The target was a lipocalin-like domain-containing protein from Flavobacteriaceae.

Target sequence: MKKLLLLLTISLTMSCNDSKYAEAIVGEWECVSWIDTASSKEKCNNNAYFSFKKDMTYTSKVGAQETNGIYKIVDGVLYSTPKDKLEIAVEINTLNADTLSFTMSRSGNEEILTLIKKK

Starting nanobody binder, numbered sequentially along the chain: QVQLVESGGGSVQAGGSLRLSCAASGSTGSIDAMAWFRQAPGKGREGVAVIFRGYALFDAVKGRFTISQDNAKNTLYLQMNSLKPEDTAMYYCAAAVKFGGSFILMSADEYQYWGQGTQVTVSS

Folding the sequences together gives this model.
């Protein structure tokens, strides 16, 4: 009884993190801050928008680039596969009911993106 | 500093199987990803399979190859079944140390450490 409850608690905690993220990420997200850490250039100017759906598909508009693809969340990491592109693992900095933040790095250049949930 | 040594390559008839191994040594505690890449003659180096923090990604060979890892020995494996002549290539083990942000799992540019390669030749 006590051991079973402990195992359930540990399992739920590990499963809860993925479940909580999977539930929380569903929705529409608008840019609040998008900083290129090398240049300190702010890139938000209505140019970043993300839509994550329950069916594990997403769409995004980042700058002039519109993207769609599939995603999943495993152990606090967002794995996205843009259509016709390689799968990307993205660390989630913050994900709760109203805030999503993650860091993107490509060719050694780090960008920190913070989004708020629409409505 | 990480050293990678591949083994298990060789010649095999189509339909056969091979198991590649990659032993990692040195400062292996900071490795976040280990992968197999291959390069066929006249072609670029392409990703085959990767393990990133326990997440395994298979290549486009419809599940014929399986990547696995022996956590106790820092050894990466590639089980190659139902081999075809187009699988003929030099196979490389690669390792990456985590950097913050994002990671393109099957991009060779993400990996800092490489073995010398092991040749796989599949005859019809």

All structures and binding effects described here were predicted by computer, not measured.

## Variant 1: F52W, Y55N, S102R

In the starting binder, F52 rested on target Y79 and A89. Binder Y55 lay against target K72, Y79 and E87, hydrogen-bonding to both charged residues, while S102 touched target V90 and M104 and hydrogen-bonded with S105. The variant carrying F52W, Y55N and S102R was predicted to be a far weaker binder. No reliable complex emerged, so no single edit could be blamed.

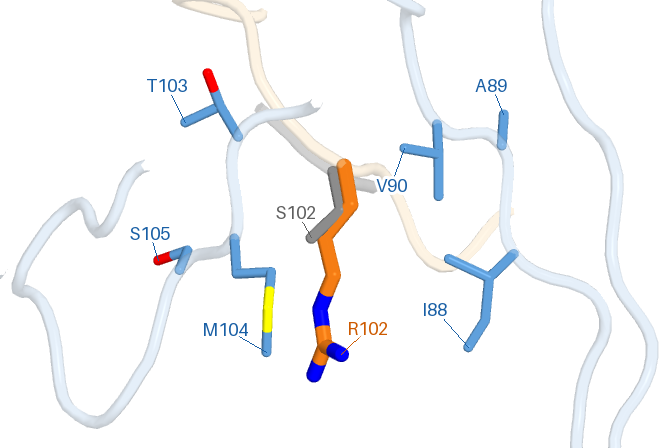
S102R near target V90, M104 and S105, with the old side chain gray, the new one orange and target residues blue. These views use one predicted model apiece and draw its polar contacts as dashes; the discussion ignores those that don't recur across predictions.

## Variant 2: A56T, S102I, I104T

A56T, S102I and I104T were also made in the starting binder, where A56 had no lasting contact, S102 met target V90, M104 and S105, and I104 touched target L86. The predicted effect was a tighter hold.

I102 gave up the hydrogen bonds and settled against target I88, V90 and M104, a nonpolar patch that plausibly suited isoleucine. T104 touched target L86 and I88, while T56 remained unengaged. The edits shared the credit, and all were carried forward.

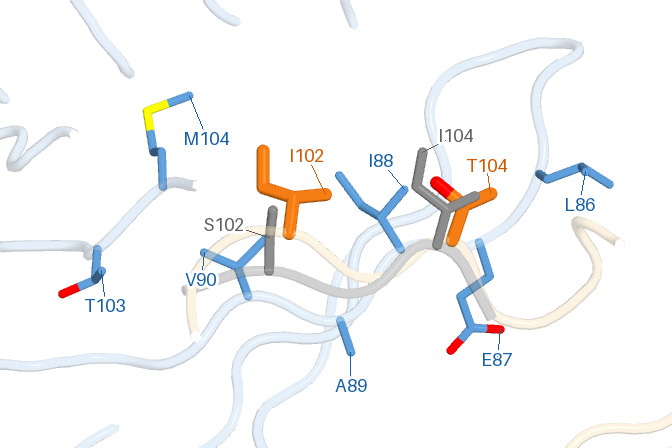
S102I and I104T beside target L86, I88, V90 and M104.

## Variant 3: Y55V

In the best design so far, Y55 of the CDR2 loop hydrogen-bonded to target K72 and E87 and also covered V74 and Y79. With Y55V applied, modelled binding was greatly reduced. Valine still touched V74 and Y79 but lost K72 and E87, suggesting that nonpolar contact alone was insufficient.

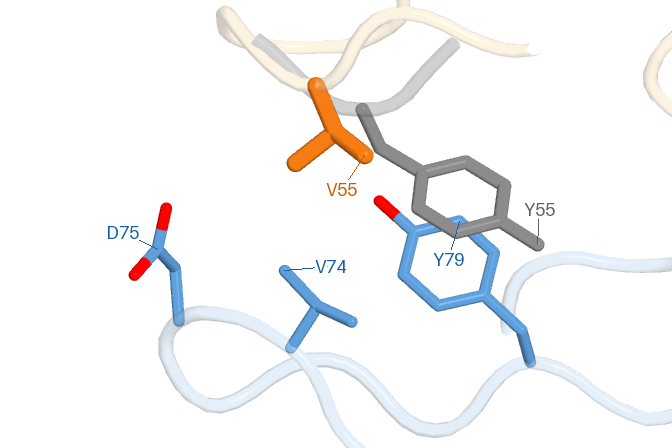
Y55V near target V74 and Y79, with the old binder laid onto the new pose.

## Variant 4: Y55L

Y55L put a longer aliphatic side chain in place of the same tyrosine linking target K72 and E87. Computed affinity fell sharply. Leucine likewise reached only target V74 and Y79, and its extra carbon apparently could not replace a ring bearing a hydroxyl.

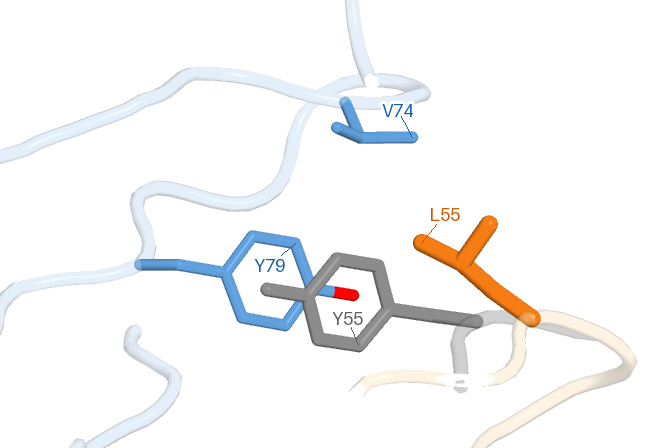
Y55L near target V74 and Y79, with the old binder laid onto the new pose.

## Variant 5: I102V, L105W, S107M

I102V, L105W and S107M all lay in the binder's CDR3 loop. I102 had covered the nonpolar patch, L105 had touched target Y79 and E87 while pairing backbones with the latter, and S107 had grazed target L86. The predicted verdict was greatly reduced binding. The complex could not be modelled reliably. Tryptophan might have crowded the backbone pairing, but its effect was not isolated.

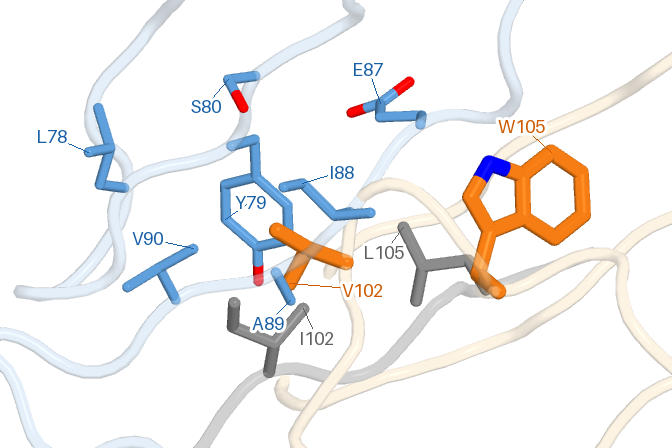
I102V and L105W laid onto the earlier pose, near target Y79, E87, I88 and V90.

## Variant 6: R53H, G100F, L105N

Binder R53 and G100 only brushed target E91 and S105, respectively, whereas L105 rested on target Y79 and E87. Set against the best design so far, the R53H, G100F and L105N variant was a much weaker binder in the model. Its placement was uncertain. Added bulk at 100 or lost nonpolar contact at 105 could each have contributed.

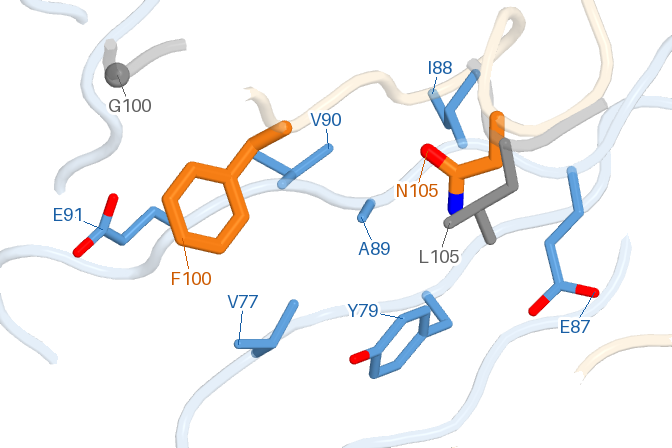
G100F and L105N laid onto the earlier pose, near target Y79, E87, A89 and E91.

## Variant 7: F103I

F103I changed a binder residue whose contact was a backbone hydrogen bond with target A89. The computed hold became tighter, and the edit was kept.

I103 made the same bond, so the differences lay nearby. Binder F99, I102 and L105 gained contact with target E91, R106 and A89, respectively, although some packing on target V74, E87 and I88 was lost. Beta-branched isoleucine favors an extended backbone and may have helped the loop lie along the target strand.

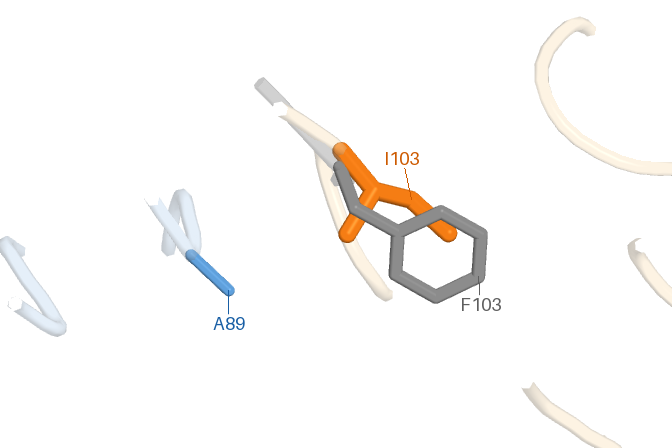
F103I beside target A89.

## Variant 8: S107Y

Binder S107 lay just within reach of target L86. With S107Y applied, binding was expected to be much reduced. No dependable bound structure was obtained, but there may have been too little room for an aromatic ring.

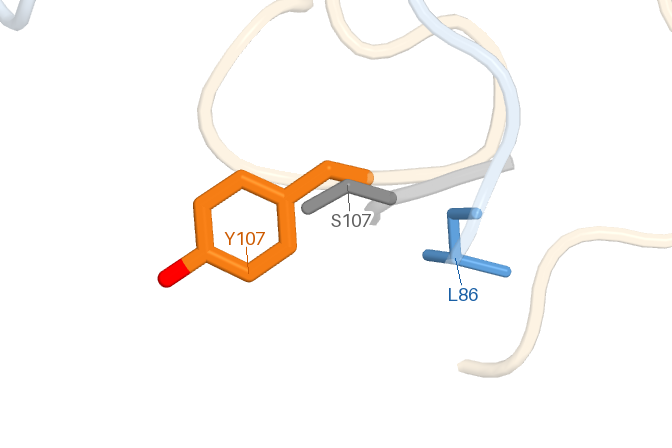
S107Y beside target L86.

## Variant 9: F99Y

F99Y added a hydroxyl to a binder ring that leaned on target E91. Computed affinity was essentially unaltered, and F99 stayed. Tyrosine preserved the packing and added hydrogen bonds to the side chain and backbone of E91. These perhaps only repaid the cost of taking polar groups out of water.

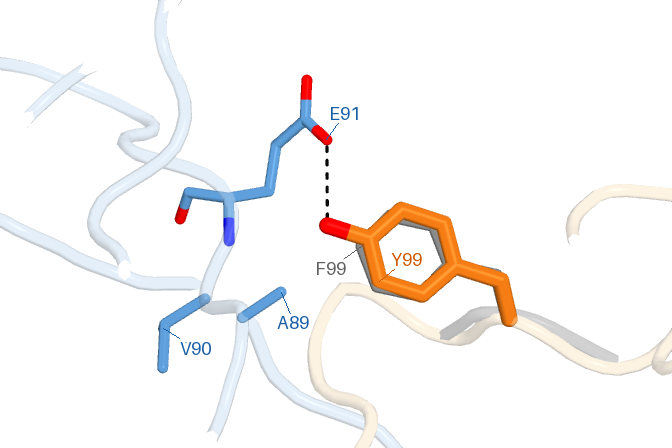
F99Y beside target A89, V90 and E91.

## Variant 10: R53K, G100R, L105S

Binder R53 now formed a salt bridge with target E91, and G100 paired backbones with target S105. Binder L105 touched target Y79 and A89 and bonded to the E87 backbone. The predicted verdict on R53K, G100R and L105S was much poorer binding. With no trustworthy complex, the cause stayed unresolved, though this variant, like variant 6, removed both a flexible glycine and a nonpolar leucine.

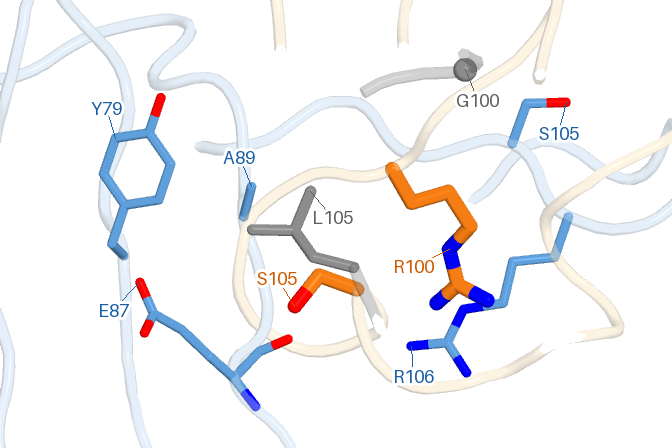
G100R and L105S laid onto the earlier pose, near target Y79, A89 and S105.

## Variant 11: T104K

Binder T104 sat against target L86. The T104K variant was predicted to bind far more weakly than the best design so far, and it found no well-defined position. A long, charged lysine probably suited this nonpolar neighbor less than the beta-branched threonine or isoleucine had.

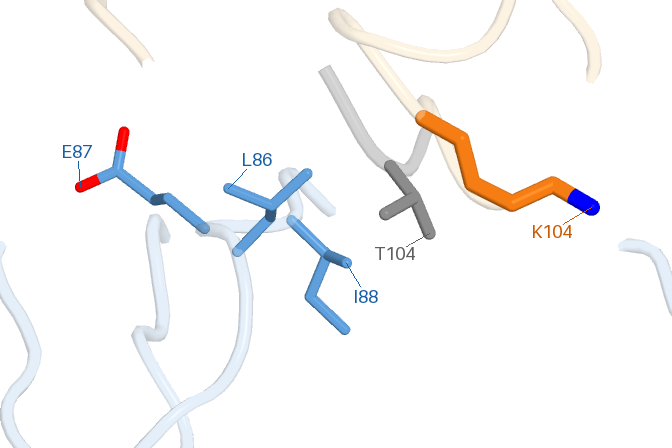
T104K beside target L86, E87 and I88.

## Variant 12: Y55R

Y55R replaced the binder tyrosine lying against target K72, Y79 and E87. The modelled hold was far looser, with no clear bound arrangement. Arginine can donate hydrogen bonds, but it lacks the aromatic ring and might have been repelled by K72.

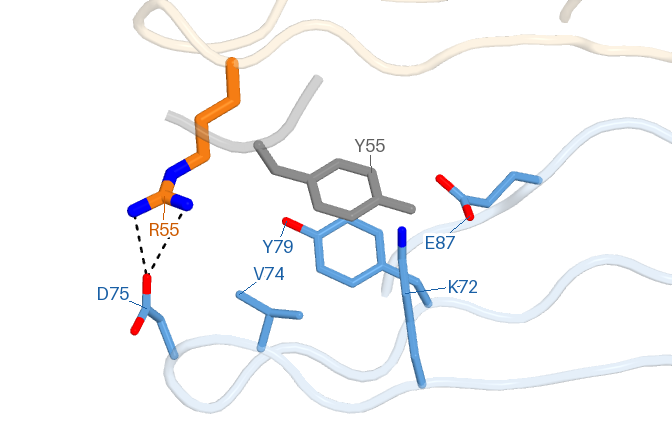
Y55R among target K72, V74, Y79 and E87.

## Variant 13: F99L

Binder F99 still leaned on target E91. With F99L applied, predicted binding dropped steeply. Leucine made no lasting contact, and binder G100 and G101 lost their backbone bonds to target S105 and E91, despite some new packing elsewhere. Since tyrosine had been tolerated, an aromatic ring probably braced this stretch of CDR3.

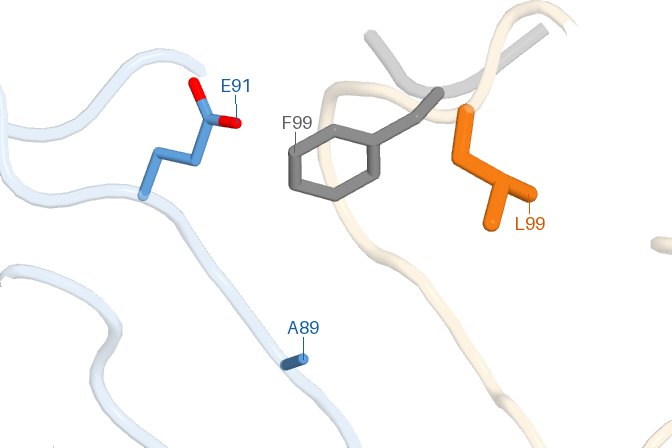
F99L near target A89 and E91.

## Variant 14: Y55N

Y55N, now made alone, shortened the side chain that met target K72, Y79 and E87. Computed affinity was much lower. Asparagine hydrogen-bonded to Y79 but reached neither charged residue, and binder L57 lost contact with target E87. Taken together, the replacements suggested that this position needed tyrosine's combination of ring, reach and hydroxyl.

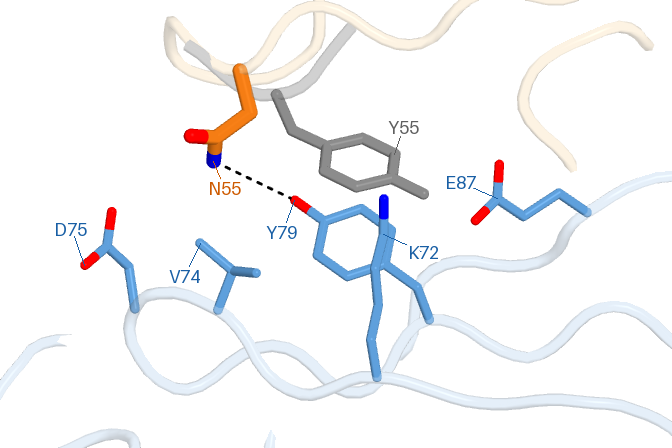
Y55N among target K72, Y79 and E87.

## Variant 15: G101K

Binder G101 shared a backbone hydrogen bond with target E91. The computed verdict on G101K was greatly reduced binding, and no convincing complex was found. Although lysine could in principle complement a glutamate, this position probably depended on glycine's small size or backbone freedom.

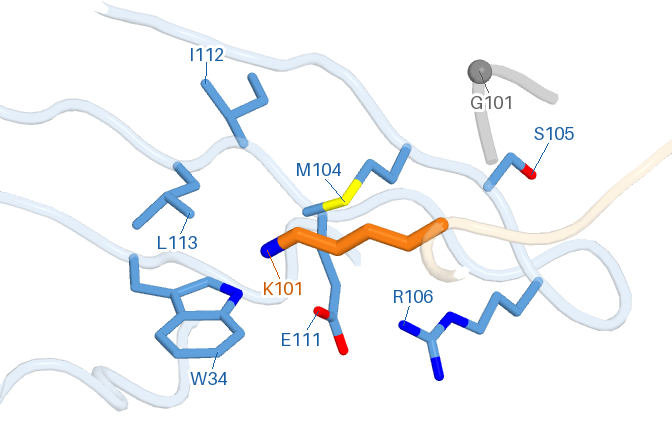
G101K laid onto the earlier pose, near target W34, M104, S105 and R106.

## Variant 16: L57S

Binder L57 rested on target E87. Set against the best design so far, the L57S variant was predicted to be a stronger binder and was kept. Serine hydrogen-bonded to E87, plausibly a better match for a carboxylate than leucine had offered. Binder L105 also regained packing on E87, while binder M106 lost target L86.

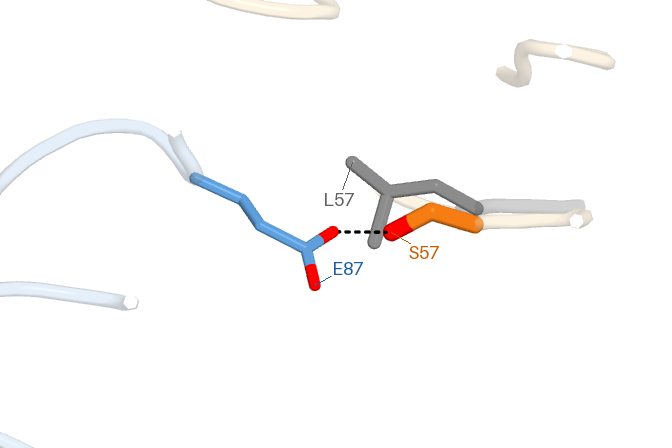
L57S beside target E87.

## The final design and the target's preferences

Variant 16 was the best overall. It carried A56T, L57S, S102I, F103I and I104T and was predicted to bind far better than the starting nanobody.

Final sequence: QVQLVESGGGSVQAGGSLRLSCAASGSTGSIDAMAWFRQAPGKGREGVAVIFRGYTSFDAVKGRFTISQDNAKNTLYLQMNSLKPEDTAMYYCAAAVKFGGIITLMSADEYQYWGQGTQVTVSS

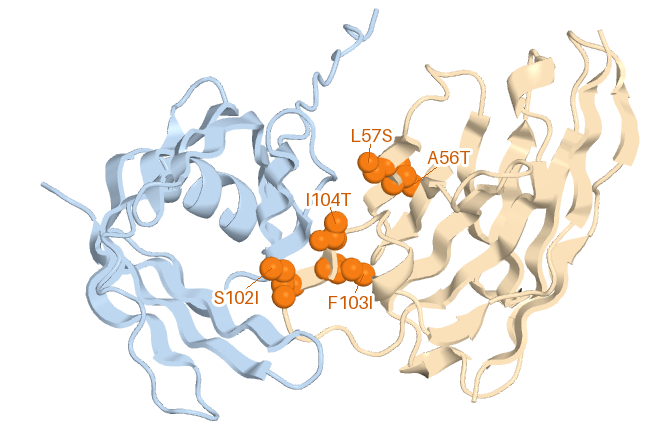
The final complex, with the target pale blue, the binder pale orange and side chains changed from the start as orange spheres.

The predictions favored a CDR3 running along the target strand, with binder G101, I103 and L105 pairing backbones with target E91, A89 and E87. They preferred an aromatic ring at binder 99, glycine at 101 and isoleucine at 103. Binder I102 covered the target's I88, V90 and M104 patch, and L105 covered target Y79 and A89, though neither position was edited alone.

In CDR2, the predictions favored tyrosine at 55, linking target K72 and E87, and a small hydrogen-bonding residue at 57. The final model also placed binder F52 on target V77, Y79 and A89, with salt bridges from binder R53 and E110 to target E91 and R106, respectively.

The predictions argued against replacing Y55, removing the ring at 99, putting lysine at 101 or 104, or adding bulk at 107. Every combination that replaced binder G100 or L105 also fared poorly.